# Editing an antibody Fv against a bacterial XRE family regulator

The target is a bacterial XRE family transcriptional regulator: MPTSKRPASDARKVFGIRLREARWERDLTLEDVAEKADMNWSYIAQVERGERNVSIDNLAALADAVDMALPDLLQPLPAGTDDQKTQAVSKKKKQTNG

The starting Fv, with each chain numbered sequentially: VH: QVQLQESGPGLVAPSQSLSITCTVSGFSLTSYDVNWVRQPPGKGLEWLGMIEEDGYTSYNSALKSRLSISKDNSKSQVFLKMNSLHTDDTARYYCARGAPGRMDYWGQGTTLTVSS VL: DIVLTQSPASLSASVGETVTITCRASGNVLSLLAWYQQKQGKSPQLLVYSASKLADGVPSRFSGSGSGTQYSLKINSLQPEDFGSYYCQHYFGYVYTFGGGTKLEIK

Structure prediction before any mutation:
């Protein structure tokens, strides 16, 4: 339930996309990351989709699980990617929920 | 051994609905996503959509109003439904395992003909 | 949606030649790009993923390269079993697309 007082930030989407990219580059399943991060794999799927408000400690654990520094998973996405067009910033088709 | 097998009606009339089942073995539907891809005769591959490990679905934007993907993890089955069929929907329909994102194992496909 | 434009749409080459097929994306896909081979009458088979990683069992004469919006598949020392169709596919984000395909015919 994202909405107490603050809408979901673009940072959730950026981290989620970057986390999934890093996981895929390393041929890790969601279960592999879940084991390393001591988290539920379905929760990680939702994090990758930008659907969760993730604590900084959990962001750090996920970065470690995919062998990345946390700042690298927060790098802005390149201009003109389709995921930027689906963010709440301009127009779109909102976030989808599984 | 990873296997996927599509099963569908073969022939359907225009305006009717398609239902195709993908039965999988050798992996769990909670560990891998499954993609649907079609190929009209003599033409290229077209991604239709996918269902992720936790049940999240995503669809080809041009077709999404007509598509529905679901699964039954306990039966190792993934289902594709497509409404309001046109003759242009005549194609071979594949399911493929996402590993993830890329499709490393494919079924042999099942042919759908949409004709009156 | 990201559109993938493959070129050429078809080509003919002799056994032993080296060929290159290109795939251009309408937006950055962050190297989340795969290549598939489809022989006539068969299902597609994964050749390359992450732009440059060979799938298991794929001969080393295949190689992928590229980043951002520009990607290539190279086949060195073309063999008779390499004829067929080749497709690129991106898996960036949650809506994927295939390129239009390249038909490779062996002279």
């Amino acid at each position: 339930m994202p909405t107490s007082k603050r809408p979901a930030s673009d940072a959730r989407k950026v981290f989620g996309i970057r986390l999934r990219e890093a996981r895929w580059e390393r041929d890790l399943t969601l279960e592999d990351v879940a084991e390393k991060a001591d988290m539920n794999w379905s929760y990680i799927a939702q994090v990758e989709r930008g659907e969760r408000n993730v604590s900084i400690d959990n962001l750090a654990a996920l970065a470690d699980a995919v062998d990345m520094a946390l700042p690298d998973l927060l790098q802005p996405l390149p201009a003109g990617t389709d995921d930027q067009k689906t963010q709440a910033v301009s127009k779109k088709k909102k976030q989808t929920n599984g | 051994q990873v296997q996927l097998q599509e099963s569908g009606p073969g022939l359907v009339a225009p305006s009717q609905s398609l239902s195709i089942t993908c039965t999988v073995s050798g992996f769990s539907l909670t560990s891998y996503d499954v993609n649907w891809v079609r190929q009209p005769p003599g033409k290229g591959l077209e991604w239709l959509g996918m269902i992720e490990e936790d049940g999240y679905t995503s669809y080809n934007s041009a077709l999404k109003s007509r598509l529905s993907i679901s699964k039954d993890n306990s039966k190792s089955q993934v289902f594709l439904k497509m409404n309001s069929l046109h003759t242009d929907d005549t194609a071979r329909y594949y399911c493929a395992r996402g590993a993830p994102g890329r499709m490393d194992y494919w079924g042999q496909g099942t042919t759908l003909t949409v004709s009156s | 949606d990201i559109v993938l434009t493959q070129s050429p749409a078809s080509l003919s080459a002799s056994v032993g030649e080296t060929v290159t097929i290109t795939c251009r994306a309408s937006g950055n896909v962050l190297s989340l790009l795969a290549w598939y081979q489809q022989k006539q009458g068969k299902s597609p088979q994964l050749l390359v993923y992450s732009a440059s990683k060979l799938a298991d069992g794929v001969p080393s004469r295949f190689s992928g390269s590229g980043s951002g919006t520009q990607y290539s598949l190279k086949i060195n020392s073309l063999q008779p079993e390499d004829f067929g169709s080749y497709y690129c596919q991106h898996y960036f984000g949650y809506v994927y697309t295939f390129g239009g395909g390249t038909k490779l015919e062996i002279k």

Every structure and binding outcome here is a computed prediction, with no experiment behind it.

## CDR-H3

The first design combines VH G98L and P100L, and predicted binding is enhanced. VH Pro100 rests against the target's Trp24, and leucine reaches Asp27 as well, in a shifted pose. Position 98 makes no steady contact before or after. The longer reach may help, but neither edit can take the credit alone. Both carry forward into the new parent.

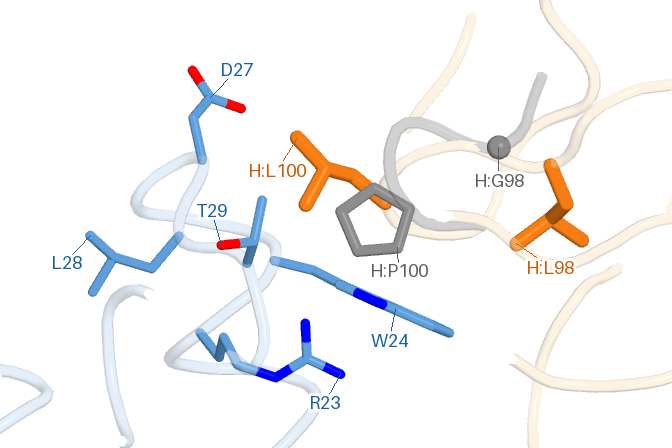
VH P100L and G98L near target Trp24, Asp27 and Thr29, with old side chains gray, new ones orange and target residues blue. Here and below, any dashes link polar atoms that lie close in one sampled model; the text counts only contacts that most of the models share.

If VH R102Y is applied, binding is expected to fall sharply. Arginine forms a salt bridge with the target's Asp27, which neutral tyrosine cannot replace, and the variant finds no reliable pose.

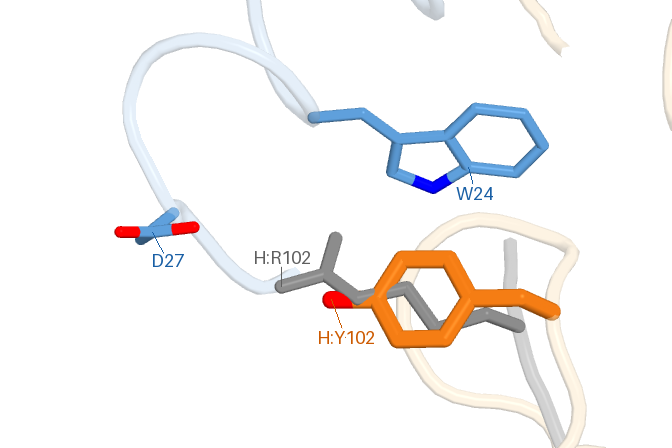
VH R102Y, laid onto the parent's pose, with target Trp24 and Asp27.

## CDR-H2, CDR-L1 and the Asp27 contact

For VH Y56R, binding probably deteriorates badly. Tyrosine lies against the target's Arg49. Arginine would bring another positive charge to that spot, and repulsion may be why the complex can no longer be modelled with confidence.

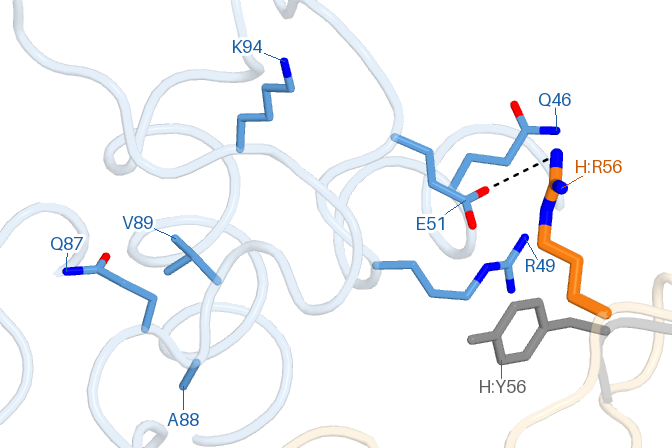
VH Y56R with target Gln46, Arg49 and Glu51.

VL L30Q is predicted to be strongly affinity-lowering. Leucine sits against the target's Pro78, a natural nonpolar partner, whereas polar glutamine meets Glu21 instead. The pose shifts, and although VL Phe92 picks up Pro78, VL Gly93 loses its backbone hydrogen bond to the target's Arg20.

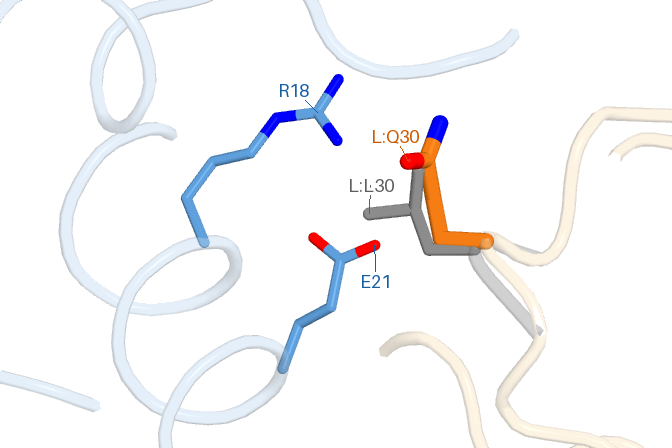
VL L30Q with target Arg18 and Glu21, the parent laid onto the new pose.

In silico, VH D54W's affinity drops far below the parent's. Aspartate touches the target's Trp41 and forms a salt bridge with Arg49. Tryptophan spreads over Ala45, Gln46 and Arg49 but offers no charge. The binder moves, also breaking the salt bridge from VL Lys53 to target Glu25. Added surface seems a poor exchange for paired charges.

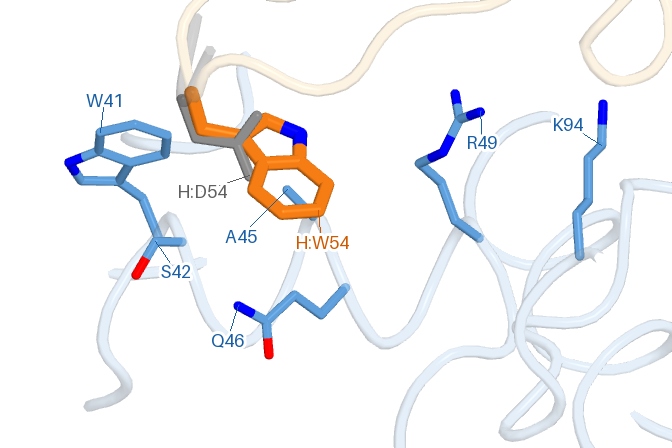
VH D54W with target Trp41, Ala45, Gln46 and Arg49.

With VH R102L, modelled binding is greatly diminished. Leucine, like tyrosine, gives up the salt bridge to target Asp27 and leaves no credible pose. When aromatic and aliphatic replacements fare alike, the missing charge is the likely cause.

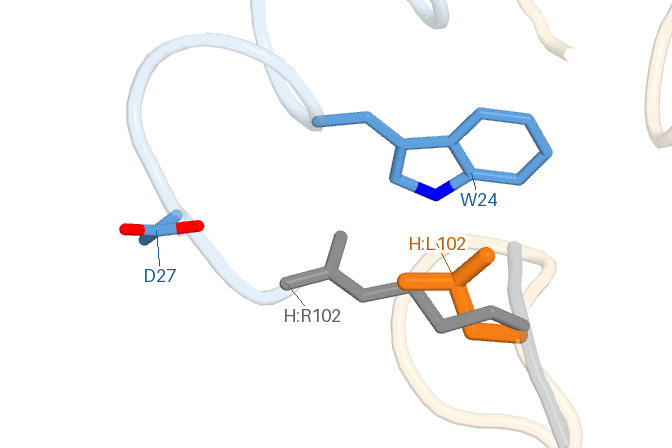
VH R102L, laid onto the parent's pose, with target Trp24 and Asp27.

## CDR-L3 and the heavy-chain loops

Apply VL Y91L and predicted binding goes up substantially. Tyrosine leans on the target's Trp24. Leucine gives that up, and its backbone hydrogen-bonds to target Arg20. VL Tyr96 also gains a hydrogen bond to Arg20, while VL Tyr94 loses one. The smaller side chain perhaps lets the loop settle around the arginine. This design becomes the parent.

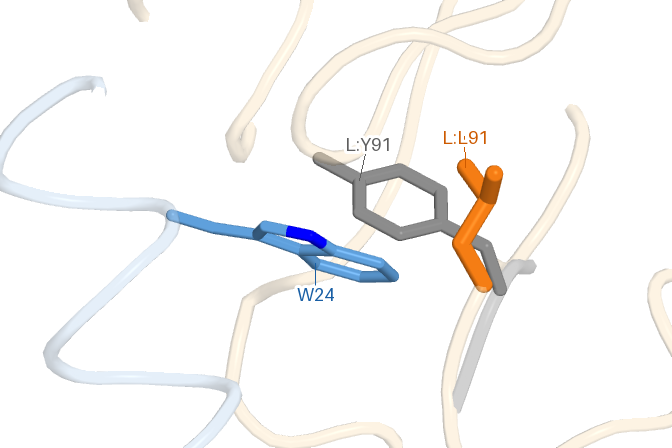
VL Y91L with target Trp24.

For VL L91Y with Y96N, binding probably weakens drastically. Both parent residues hydrogen-bond to target Arg20, and the variant has no trustworthy pose. It differs from the previous parent only by VL Asn96, so reverting position 91 is not the whole story. Asparagine may be too small to fill the tyrosine's place.

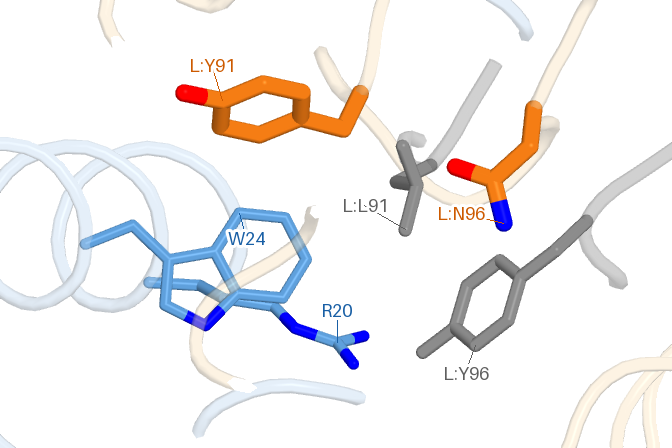
VL L91Y and Y96N with target Arg20 and Trp24.

The pair VH D54L and Y56K is predicted to lower affinity steeply. Leucine touches the target's Trp41 and Ser42 but drops the salt bridge to Arg49. Lysine pairs with Glu51, yet places a positive charge near Arg49, where tyrosine had been. The pose shifts. Either edit could be responsible, and each echoes an earlier loss.

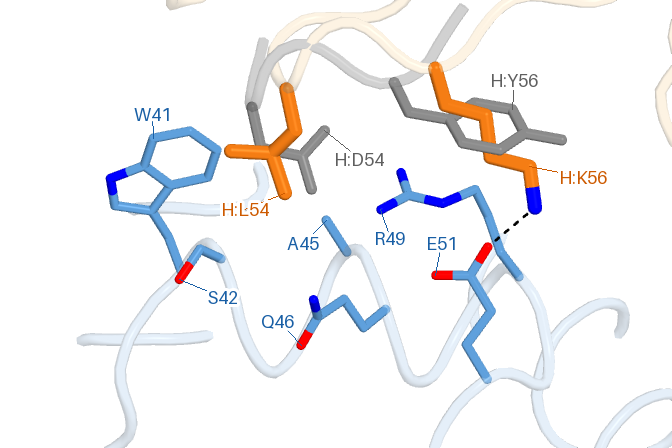
VH D54L and Y56K with target Trp41, Ser42, Arg49 and Glu51.

In silico, the reversion VH L100P is on par with the parent. Leucine now contacts target Trp24, Asp27 and Thr29. Proline misses Thr29, while VL Leu91 gains contact with Trp24. The extra reach therefore seems dispensable here, hinting that VH G98L mattered in the first design, though the background has since changed. The parent keeps leucine.

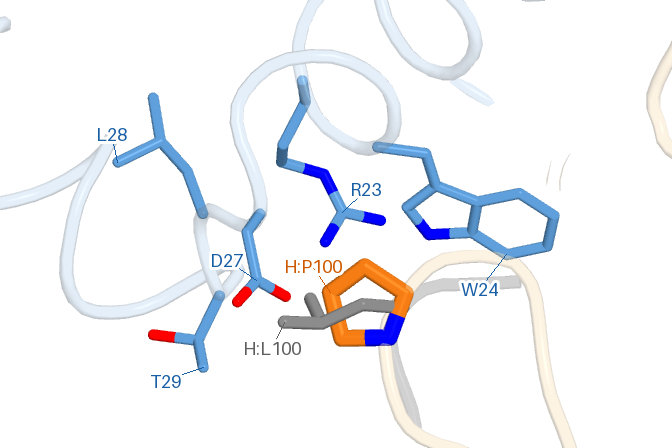
VH L100P with target Trp24, Asp27 and Thr29.

With VH L100I and VL L91R, computed binding is much diminished. Isoleucine keeps the same target partners as proline did. Arginine meets Trp24 and loses the backbone bond to target Arg20, as does VL Gly93 in the shifted pose. A positive charge near Arg20 is the likelier culprit, although the edits are not separated.

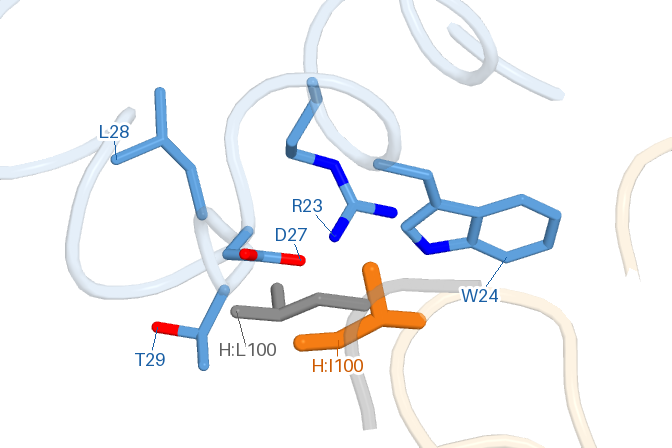
VH L100I with target Trp24, Asp27 and Thr29.

## The contacts with Glu31 and Gly80

If VH S31F and VL N28S go in together, binding is expected to go down. Phenylalanine still touches target Glu31 but cannot make serine's hydrogen bond. At VL 28, a backbone-to-backbone bond with target Gly80 gives way to contact with Pro78, and the pose shifts. Either lost bond could contribute.

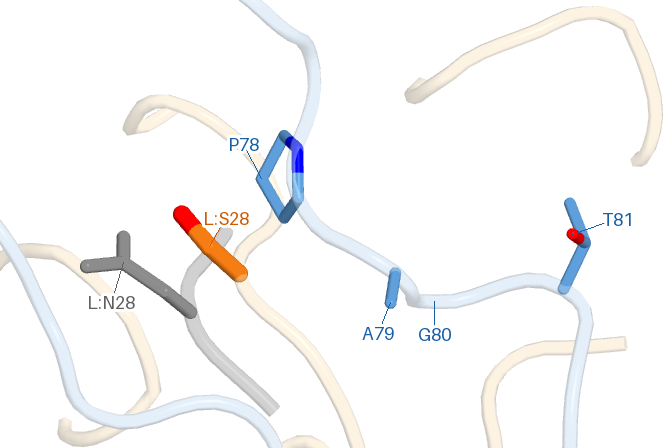
VL N28S with target Pro78, Gly80 and Thr81.

For VH E53Q, binding probably improves. Glutamine keeps glutamate's contacts with the target's Leu30 and Trp41 and adds a hydrogen bond to Glu31. Replacing an acid with a similarly shaped amide plausibly turns repulsion into attraction, outweighing VH Thr30's lost contact with Trp41. This is the new parent.

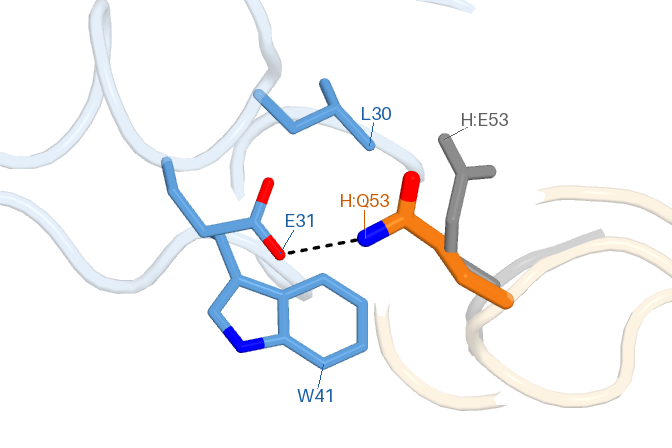
VH E53Q with target Leu30, Glu31 and Trp41.

## Around Trp24, Arg20 and Arg49

VL L91P is predicted to be affinity-lowering. Proline touches target Trp24 but loses the backbone bond to Arg20, and VL Tyr94 takes over from VL Tyr96 in bonding to that arginine. This resembles the arrangement with tyrosine at 91, suggesting that leucine suits the loop's shape better.

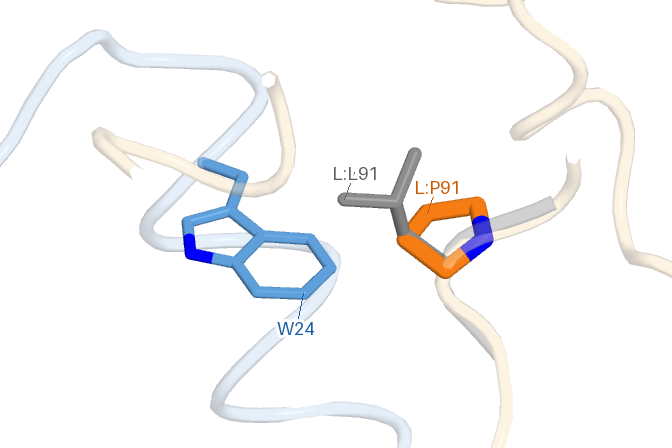
VL L91P with target Trp24.

In silico, VH L98Y's affinity declines markedly from the parent's. Leucine only grazes target Trp24, while tyrosine presses against it and VH Leu100 loses target Thr29. The ring may crowd the loop, but the contacts alone do not explain so large a drop.

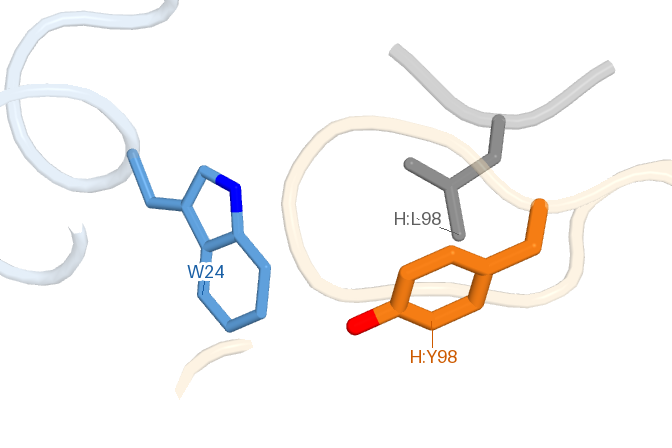
VH L98Y with target Trp24.

With VL L32W, predicted binding is preserved. Tryptophan keeps leucine's contact with target Trp24 and adds Glu21, while VL Leu91 loses its bond to Arg20. The gain and loss may cancel, and the parent stays.

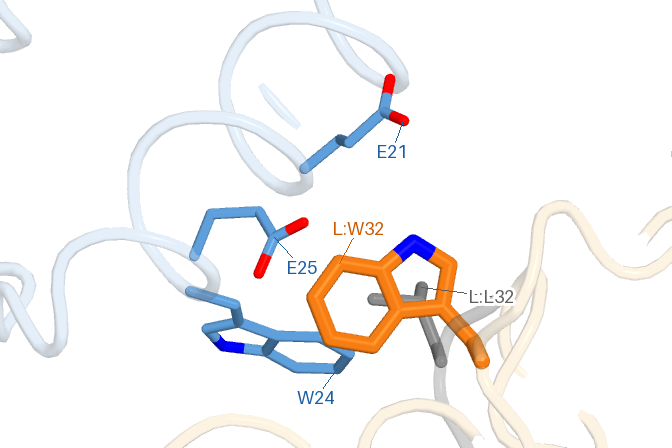
VL L32W with target Glu21, Trp24 and Glu25.

If VL Y96W is applied, modelled binding stays about flat. Tyrosine's hydrogen bond to target Arg20 disappears, tryptophan only brushes Arg20 and Trp24, and VH Leu100 gains contact with target Leu28. Given the result with asparagine, aromatic bulk may matter more than the hydroxyl. The edit is not kept.

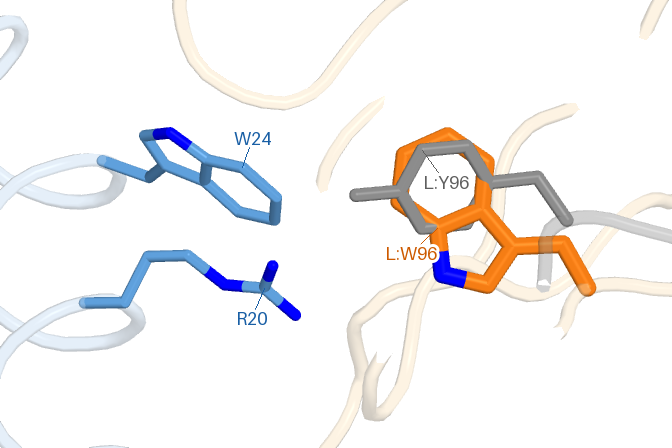
VL Y96W with target Arg20 and Trp24.

For VH Y56G, binding probably remains much the same. Contact with target Arg49 nearly vanishes, but in a shifted pose VH Glu52 settles against it and forms a salt bridge with Arg20, perhaps offsetting CDR-L3's lost bonds there. The ring appears optional, so the arginine and lysine variants more likely suffered from their charge. The parent is unchanged.

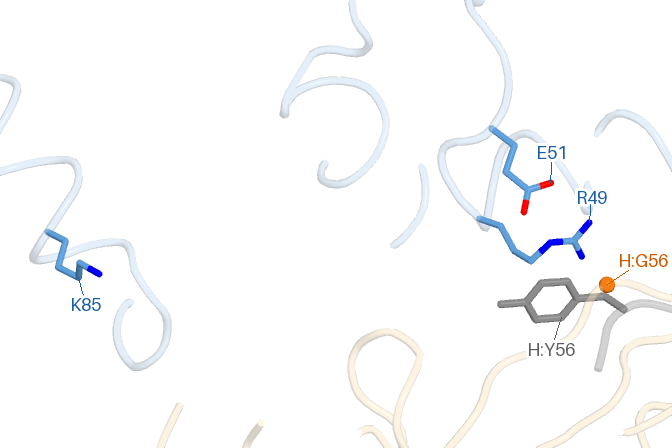
VH Y56G with target Arg49, Glu51 and Lys85.

## What the target wants

The best design carries VH E53Q, G98L and P100L with VL Y91L. It has a confidently modelled interface and is predicted to bind far better than the start: VH: QVQLQESGPGLVAPSQSLSITCTVSGFSLTSYDVNWVRQPPGKGLEWLGMIEQDGYTSYNSALKSRLSISKDNSKSQVFLKMNSLHTDDTARYYCARLALGRMDYWGQGTTLTVSS VL: DIVLTQSPASLSASVGETVTITCRASGNVLSLLAWYQQKQGKSPQLLVYSASKLADGVPSRFSGSGSGTQYSLKINSLQPEDFGSYYCQHLFGYVYTFGGGTKLEIK

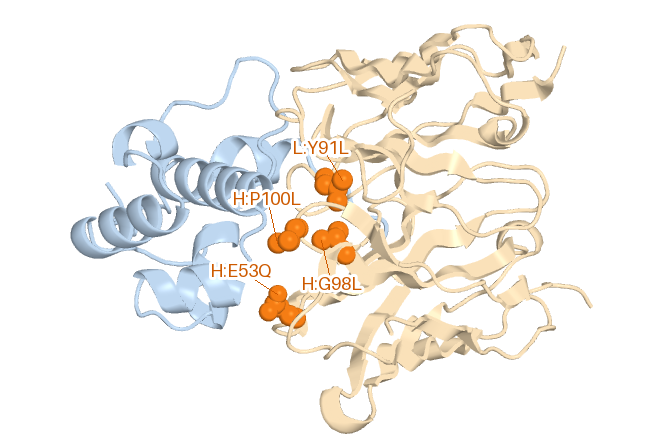
The final complex, with the target pale blue, the binder pale orange and side chains that differ from the start as orange spheres.

The predictions favor complementary charge: VH Arg102 opposite target Asp27, acidic VH Glu52 and Asp54 opposite Arg49, and VL Lys53 opposite Glu25, although positions 52 and VL 53 are never edited. Beside target Glu31, they prefer a neutral hydrogen-bonding glutamine at VH 53 to an acid.

Around target Arg20, they favor leucine at VL 91, an aromatic residue at VL 96 and a CDR-L3 backbone free to accept hydrogen bonds, though no single bond seems essential. Target Pro78 suits a nonpolar leucine at VL 30. Trp24 tolerates leucine or proline at VH 100 and leucine or tryptophan at VL 32, but more contact with it is no guarantee of a better design.

The predictions argue against removing the charge at VH 102 or 54, adding positive charge near target Arg49 or Arg20, and placing a bulky ring at VH 98 or VL 91.